User: Which surface of the flagellar protein FlgN, from a Pseudomonadota bacterium, does this nanobody cover?

Target: MGKSNADDAIRFANELHNLLELEFEALKLQKLSEIESIQEKKIPLLEYLNADSIKANVQETDGEADWESFKSIISECKSAHRRNEILVNRRIESIKNALNTLTGENRDDELEMYDKLGKLAQKKNSKGILEA

Starting nanobody: QVQLQESGGGLVQAGGSLRLSCAASGRTASSYLIGWFRQAPGKEREFVAAVSGTGLITYNADSVKGRFTISRDNAKNTVSLQMNSLKPEDTAVYYCAASKGWSGSPSSYAYWGQGTQVTVSS

Backbone model:
Amino acid sequence: MGKSNADDAIRFANELHNLLELEFEALKLQKLSEIESIQEKKIPLLEYLNADSIKANVQETDGEADWESFKSIISECKSAHRRNEILVNRRIESIKNALNTLTGENRDDELEMYDKLGKLAQKKNSKGILEA
Amino acid sequence: QVQLQESGGGLVQAGGSLRLSCAASGRTASSYLIGWFRQAPGKEREFVAAVSGTGLITYNADSVKGRFTISRDNAKNTVSLQMNSLKPEDTAVYYCAASKGWSGSPSSYAYWGQGTQVTVSS
């Protein structure tokens, strides 16, 4: 877990970044089941990346090349996460505005999307390393 | 550079099980996602399952979901595909392949093994 784990941390950060890019595509295409699957896959990556040992290594090794590479990847993850949050919030607002005119199966589909995106917007796991 | 070598193929009756292994060697092999693809005679190579470099993220084709389990042991530099409830339509040459990131497309994989034959008899 200590100093040699910069390579591991970089690997975990890169996998999170890949998931955030897949999430963006799934959001654009409104593929609800893919969006949900991606959230489940993020959990173990975020557990690792949010550990106190990772935070300590980042603080104690400021300027070290491998940990600077890790911080750069995390910065990319923060940007991708913010982009995805913006898209989620825009979609939620669009659905709210449209619900008064939709009926039947179309309304039911949009209500399901609204519920799932609302839960996504509230997930606490997006606050840790993606906000610091 | 990554080198991949499959093992564990063979002949098995329908309903049976096989476990395939992919030995991944090379300086950065543990950073690659490893996927399994299969190709039956006269058909296109198709995605079966993949596991990320950390081993924490897996992907499965719908046709094998619930029957095949992919896993990774970085200490042994191996990726395993446990195949249960095998059907005649699972008969194919199985290949492991390495990629920098997730894709279901064979064209995204830079390194390939030689393949191992799996034959499921009815």
């Amino acid at each position: 877990m200590g100093k040699s784990n910069a390579d591991d941390a970089i690997r975990f950060a890169n996998e999170l970044h890949n998931l955030l890019e897949l999430e963006f595509e799934a959001l654009k295409l409104q593929k609800l089941s893919e969006i949900e699957s991606i959230q489940e896959k993020k959990i173990p990556l975020l557990e690792y990346l949010n550990a106190d040992s990772i935070k300590a290594n980042v603080q104690e090794t400021d300027g070290e090349a491998d940990w600077e590479s890790f911080k750069s990847i995390i910065s990319e993850c923060k940007s991708a996460h913010r982009r995805n949050e913006i898209l989620v919030n825009r979609r939620i607002e669009s659905i709210k505005n449209a619900l008064n005119t939709l009926t039947g199966e179309n309304r039911d589909d949009e209500l399901e999307m609204y519920d799932k995106l609302g839960k996504l917007a509230q997930k606490k796991n997006s606050k840790g390393i993606l906000e610091a | 550079q990554v080198q991949l070598q499959e093992s564990g193929g063979g002949l098995v009756q329908a309903g049976g099980s096989l476990r395939l292994s992919c030995a991944a060697s090379g300086r950065t092999a543990s950073s690659y996602l490893i996927g399994w693809f299969r190709q039956a005679p006269g058909k296109e190579r198709e995605f079966v399952a993949a596991v990320s470099g950390t081993g924490l993220i897996t992907y499965n084709a719908d046709s094998v979901k619930g029957r095949f389990t992919i896993s990774r042991d970085n200490a042994k530099n191996t990726v395993s595909l446990q195949m249960n409830s095998l059907k005649p339509e699972d008969t194919a040459v199985y290949y492991c392949a390495a990629s920098k990131g997730w894709s279901g497309s064979p064209s995204s994989y830079a390194y390939w093994g030689q393949g191992t034959q799996v034959t499921v008899s009815s």

Reply: It covers a helical patch, mainly through CDR2. Binder Ser52, Gly53 and Thr54 hydrogen-bond to target Glu15, while target Arg11, Phe12, Leu19, Leu22, Lys41 and Leu45 supply packing surfaces. All structures and outcomes here come from computation rather than measurement. Numbering runs sequentially along each chain, and each variant is compared with the best design so far, the template.

User: If the template acquires threonine 54 to tyrosine, which way would binding move?

Reply: Downward, the prediction says. Thr54 lies against target Arg11, Phe12 and Glu15, whereas the variant cannot be placed reliably. An aromatic ring may be too bulky here.

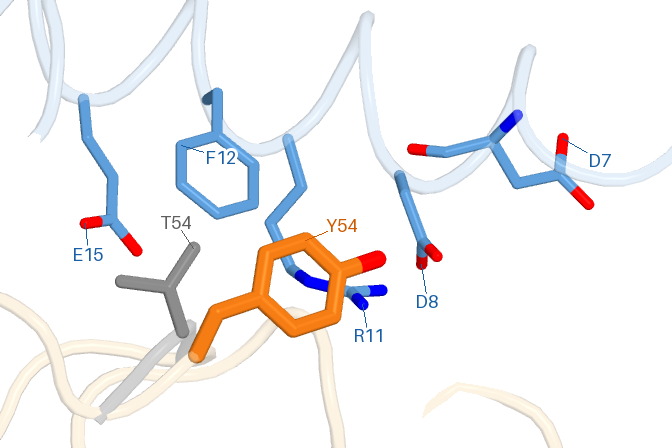
Threonine 54 to tyrosine is overlaid on the template's pose, with the old side chain gray, the new one orange, and target residues including Arg11, Phe12 and Glu15 blue. Throughout, dashed lines are the polar contacts of just the one model drawn; the text goes by what most predictions agree on, which may be fewer bonds.

User: Does glycine 53 to valine enhance binding?

Reply: No, it reduces predicted binding. The glycine backbone hydrogen-bonds to target Glu15, and with valine no dependable arrangement emerges. A side chain may crowd this approach or distort the loop.

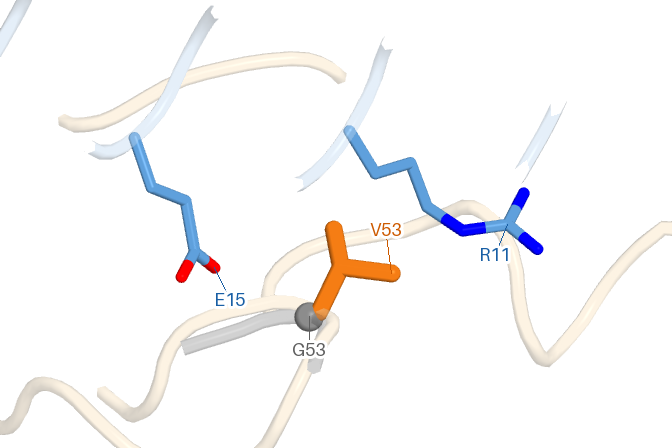
Glycine 53 to valine is shown beside target Arg11 and Glu15.

User: Would a variant with serine 52 to arginine, isoleucine 57 to asparagine and tyrosine 59 to lysine outcompete the template?

Reply: No, it is expected to lose, and its placement is uncertain. The original residues hydrogen-bond to target Glu15 and cover Leu19, Lys41 and Leu45. Polar replacements may suit those leucines poorly, though no mutation can be blamed individually.

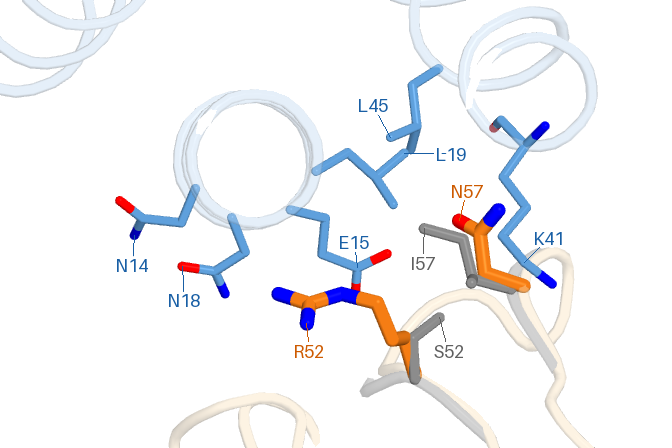
Isoleucine 57 to asparagine and serine 52 to arginine are overlaid on the template's pose near target Glu15, Leu19 and Lys41.

User: Rank tryptophan 102 to leucine against the template: which binds more strongly?

Reply: The template, by prediction. Trp102 in CDR3 rests on target Leu22, and the variant lacks a trustworthy pose. The large ring may support the interface or its own loop better than leucine can.

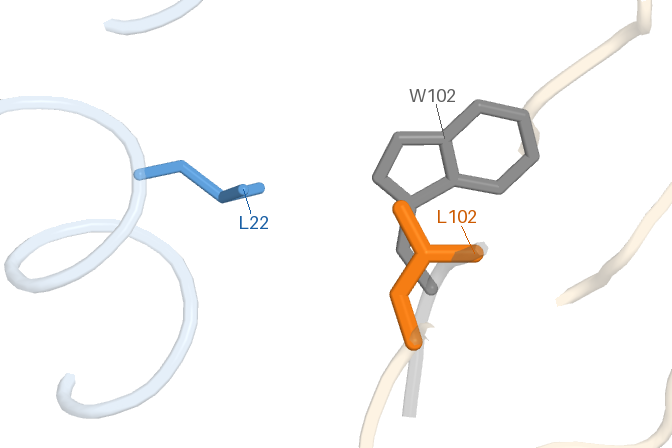
Tryptophan 102 to leucine appears beside target Leu22.

User: Where would tyrosine 59 to isoleucine take binding?

Reply: Most likely downward, as modelled. Tyr59 leans on target Lys41, while the variant's position is unresolved. A flat ring perhaps covers the lysine's hydrocarbon stem better than a short, branched chain.

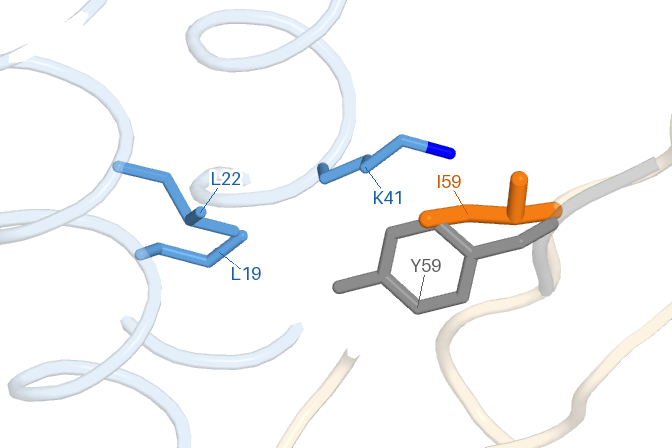
Tyrosine 59 to isoleucine is overlaid on the template's pose near target Leu19, Leu22 and Lys41.

User: Does threonine 54 to tryptophan improve binding?

Reply: No, computed binding falls. Threonine's fit against target Arg11, Phe12 and Glu15 gives way to an uncertain placement. As with tyrosine, this suggests limited room for a large ring.

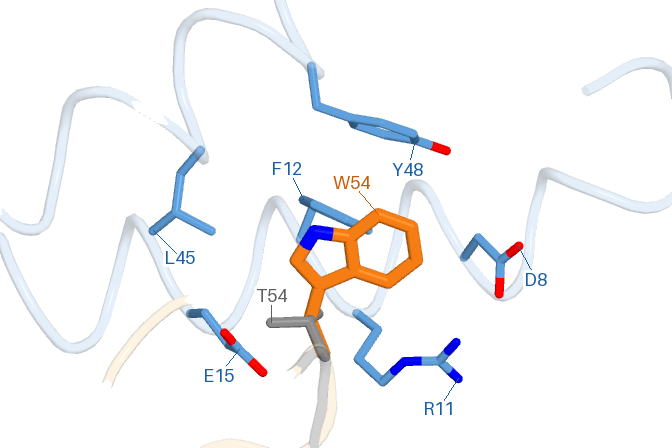
Threonine 54 to tryptophan is overlaid on the template's pose among target Arg11, Phe12 and Glu15.

User: Would serine 30 to valine, leucine 56 to threonine and threonine 58 to aspartate together beat the template?

Reply: No, the variant is predicted to lose, with no convincing docking. In the template, Ser30 in CDR1 grazes target Arg11, Leu56 meets target Phe12, and the Thr58 backbone hydrogen-bonds to target Lys41. Reduced hydrophobic packing might contribute, but the effects cannot be separated.

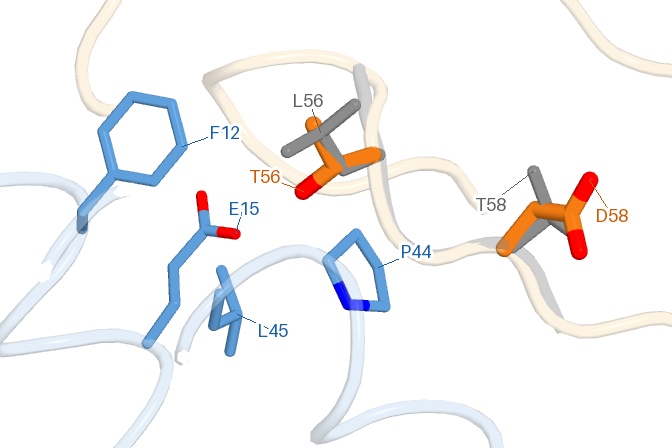
Leucine 56 to threonine and threonine 58 to aspartate are overlaid on the template's pose near target Phe12, Pro44 and Leu45.

User: Which binds more strongly, the template or a variant with serine 31 to tyrosine and glycine 53 to glutamate?

Reply: The template is predicted stronger. Its Ser31 only brushes target Arg11, while Gly53 bonds to target Glu15; the variant's contacts are uncertain. Losing glycine may again be the trouble, perhaps compounded by repulsion between glutamates. Tyrosine's own effect is unknown.

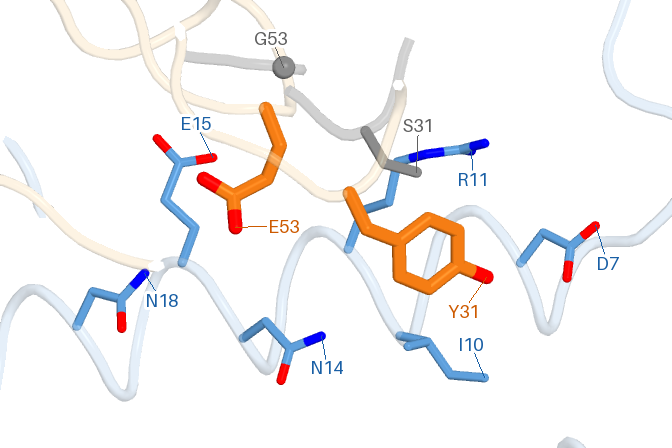
Glycine 53 to glutamate and serine 31 to tyrosine appear near target Asp7, Arg11 and Glu15.

User: Suppose the template gains serine 31 to proline, isoleucine 57 to leucine and tyrosine 59 to leucine. Which way does binding go?

Reply: Downward, in the model. The light touch on target Arg11 and packing against Leu19, Lys41 and Leu45 have no reliable counterpart in the variant. Proline could constrain CDR1, or the missing ring at binder position 59 could matter.

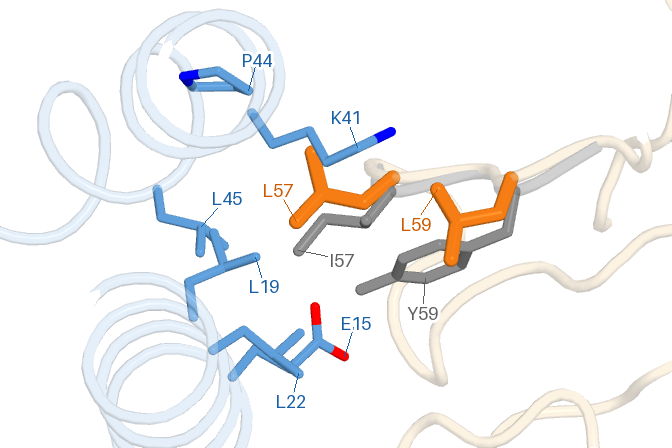
Isoleucine 57 to leucine and tyrosine 59 to leucine are overlaid on the template's pose near target Leu19, Lys41 and Leu45.

User: Does serine 52 to histidine with threonine 58 to valine strengthen binding?

Reply: No, predicted binding weakens, and the pose becomes doubtful. Ser52 hydrogen-bonds to target Glu15, and Thr58 to target Lys41. The latter bond uses backbone atoms that valine retains, so histidine's bulk is a plausible but unproven cause.

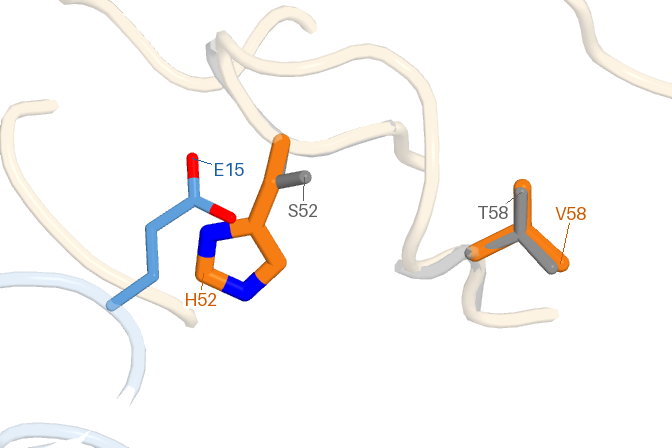
Serine 52 to histidine and threonine 58 to valine are overlaid on the template's pose with target Glu15.

User: Would serine 52 to tyrosine plus tyrosine 59 to aspartate outcompete the template?

Reply: No, the prediction has it losing. It replaces both a small hydrogen-bonding partner of target Glu15 and the ring against target Lys41, and no credible complex results. Either change could be responsible.

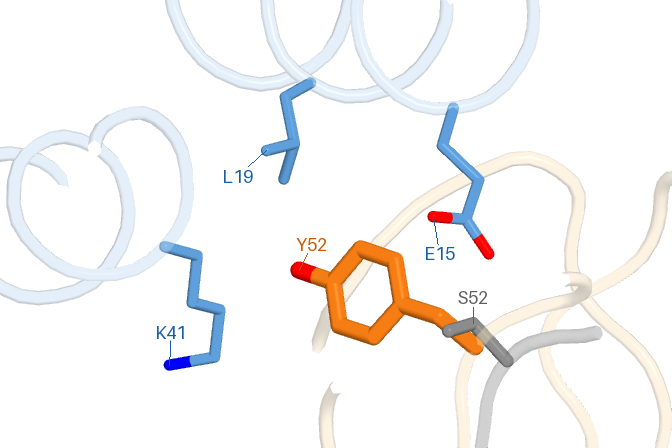
Serine 52 to tyrosine is shown with target Glu15, Leu19 and Lys41.

User: How does isoleucine 57 to phenylalanine rank against the template?

Reply: The variant appears stronger in the prediction and becomes the template. Isoleucine contacts target Leu19, Lys41 and Leu45; phenylalanine contacts Glu15, Lys41 and Pro44. Binder Asn74 now meets target Arg11, while Thr58 loses its bond to target Lys41 and Trp102 leaves target Leu22. The broader ring may fit this pose better, although these trades do not clearly explain the gain.

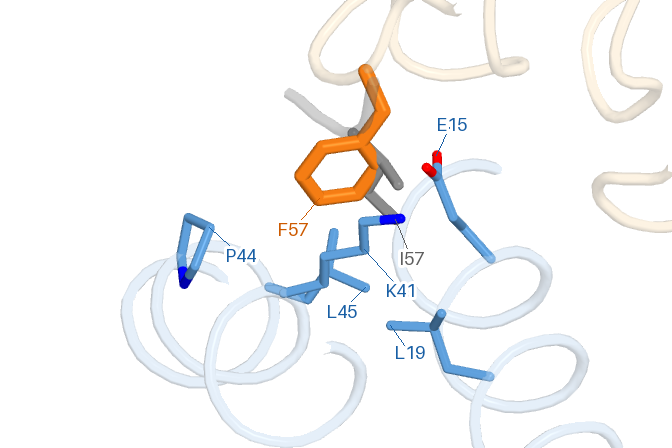
Isoleucine 57 to phenylalanine appears among target Glu15, Leu19, Lys41, Pro44 and Leu45.

User: If this template acquires serine 31 to tyrosine, threonine 54 to leucine and glycine 101 to leucine, where does binding move?

Reply: Upward, by prediction, and all three carry forward. Ser31 hydrogen-bonds to target Asn14 in the outgoing template; Tyr31 instead bonds to target Asp7 and lies against Asp7, Ile10 and Arg11. Leu54 gives up threonine's side-chain bond to target Glu15 but keeps the backbone bond and packing. In CDR3, Leu101 covers target His17 and Asn18, where glycine scarcely reaches Asn18.

The pose also shifts. Binder Leu56 moves from target Phe12 to Glu15 and Leu45, gaining a backbone bond to Glu15, while binder Ser30 loses a backbone bond to target Arg11 and binder Asn74 its packing there. Added nonpolar coverage probably helps, but the credit belongs to the combination.

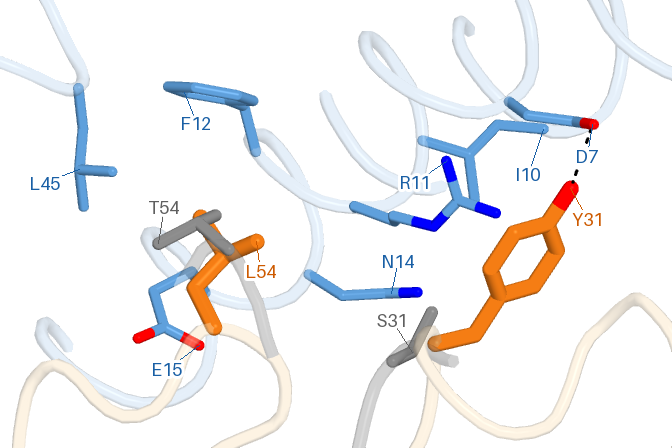
Threonine 54 to leucine and serine 31 to tyrosine appear with target Asp7, Ile10, Arg11, Phe12 and Glu15.

User: Do leucine 56 to arginine, phenylalanine 57 to leucine and tyrosine 59 to tryptophan enhance binding?

Reply: No, predicted binding is about the same, so the template stays. Arg56 only skims target Phe12, Glu15 and Leu45, without leucine's packing or backbone bond. Leu57 keeps phenylalanine's current contacts with target Glu15, Asn18, Leu19 and Leu22, but not Lys41. Trp59 settles against target Asn18 and Leu22, which tyrosine hardly reaches. Binder Tyr31 also loses packing on target Arg11, and Gly53 its bond to target Glu15. Gains and losses may cancel.

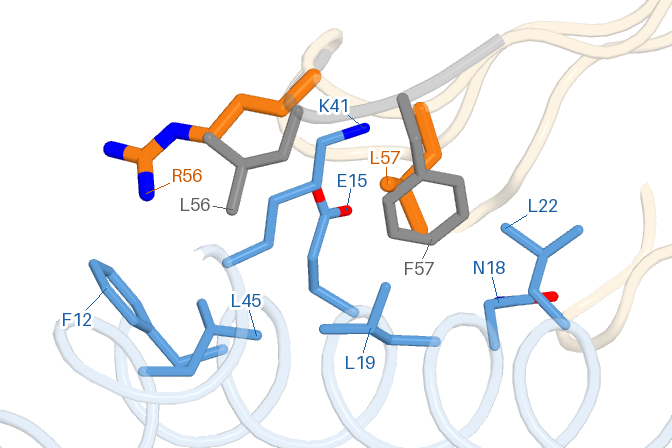
Phenylalanine 57 to leucine and leucine 56 to arginine appear near target Glu15, Asn18, Leu19 and Leu45.

User: Would phenylalanine 57 to isoleucine with lysine 100 to arginine outcompete the template?

Reply: Yes, it is predicted to, and it becomes the template. Lys100 in CDR3 offers just a backbone bond to target Asn18. Arg100 keeps that, hydrogen-bonds to target Asn14 and His17, rests against Asn14 and Ile73, and forms a salt bridge with Glu76. The restored Ile57 covers less than phenylalanine, only target Asn18 and Leu19. Binder Leu56 gains a backbone bond to target Lys41, while Tyr31 loses packing on target Arg11. Arginine's broad, charged hydrogen-bond donor group may outweigh the lost packing, though this variant does not isolate it.

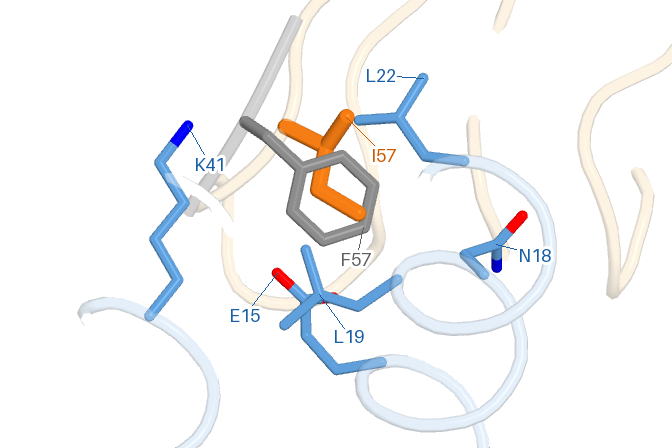
Phenylalanine 57 to isoleucine is shown with target Glu15, Asn18, Leu19, Leu22 and Lys41.

User: Rank arginine 100 to glycine against the template: which is stronger?

Reply: The template binds more strongly in the prediction and is kept. Glycine preserves the backbone bond to target Asn18 but loses the contacts with Asn14, His17, Ile73 and Glu76. New packing between binder Leu101 and target Glu21 apparently cannot compensate. This single mutation suggests that arginine's side chain matters.

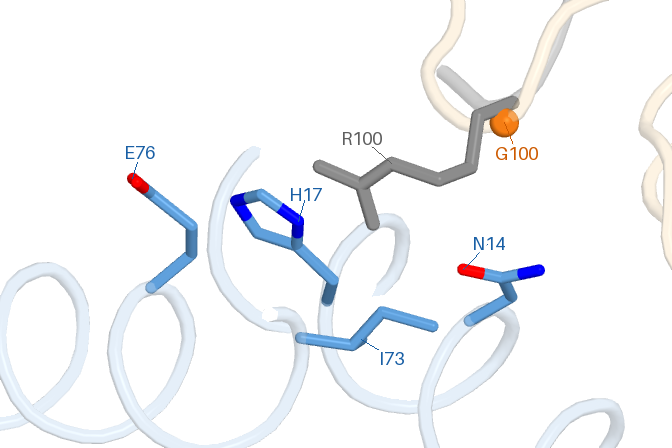
Arginine 100 to glycine appears beside target Asn14, His17, Ile73 and Glu76.

User: Which design is best overall, and what does this target want?

Reply: The best predicted design is: QVQLQESGGGLVQAGGSLRLSCAASGRTASYYLIGWFRQAPGKEREFVAAVSGLGLITYNADSVKGRFTISRDNAKNTVSLQMNSLKPEDTAVYYCAASRLWSGSPSSYAYWGQGTQVTVSS

It carries serine 31 to tyrosine, threonine 54 to leucine, lysine 100 to arginine and glycine 101 to leucine. Its predicted binding is far better than the starting nanobody's, and its interface is modelled with confidence.

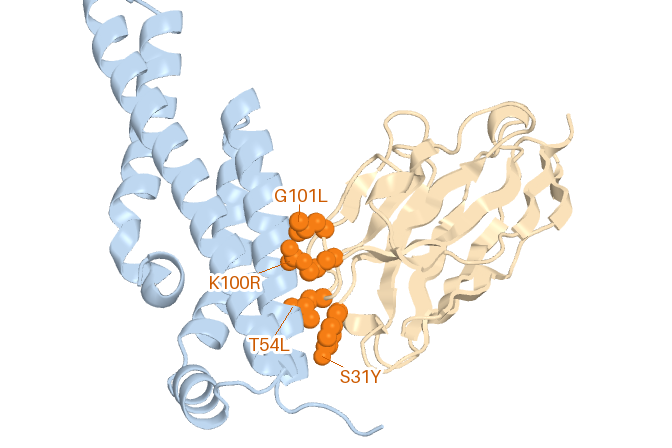
The final complex shows the target in pale blue and the binder in pale orange, with side chains that differ from the start as orange spheres.

The predictions favor a CDR2 that surrounds target Glu15 with hydrogen bonds, using a small Ser52 and the backbones of Gly53, Leu54 and Leu56. Hydrophobic side chains at binder positions 54, 56 and 57 cover target Phe12, Leu45 and Leu19 respectively; the best residue at 57 may depend on the pose.

They also favor arginine at binder position 100, reaching target Asn14, His17 and Glu76. Binder Tyr31 against target Asp7 and Ile10, and Leu101 against target His17 and Asn18, are supported as a group with Leu54.

Judged on the starting design, the predictions argue against large aromatics at binder position 54, replacing Gly53, and exchanging the rings of Tyr59 or Trp102 for branched aliphatic chains. Bulky residues at 52 also look unfavorable, although they appear only alongside other mutations.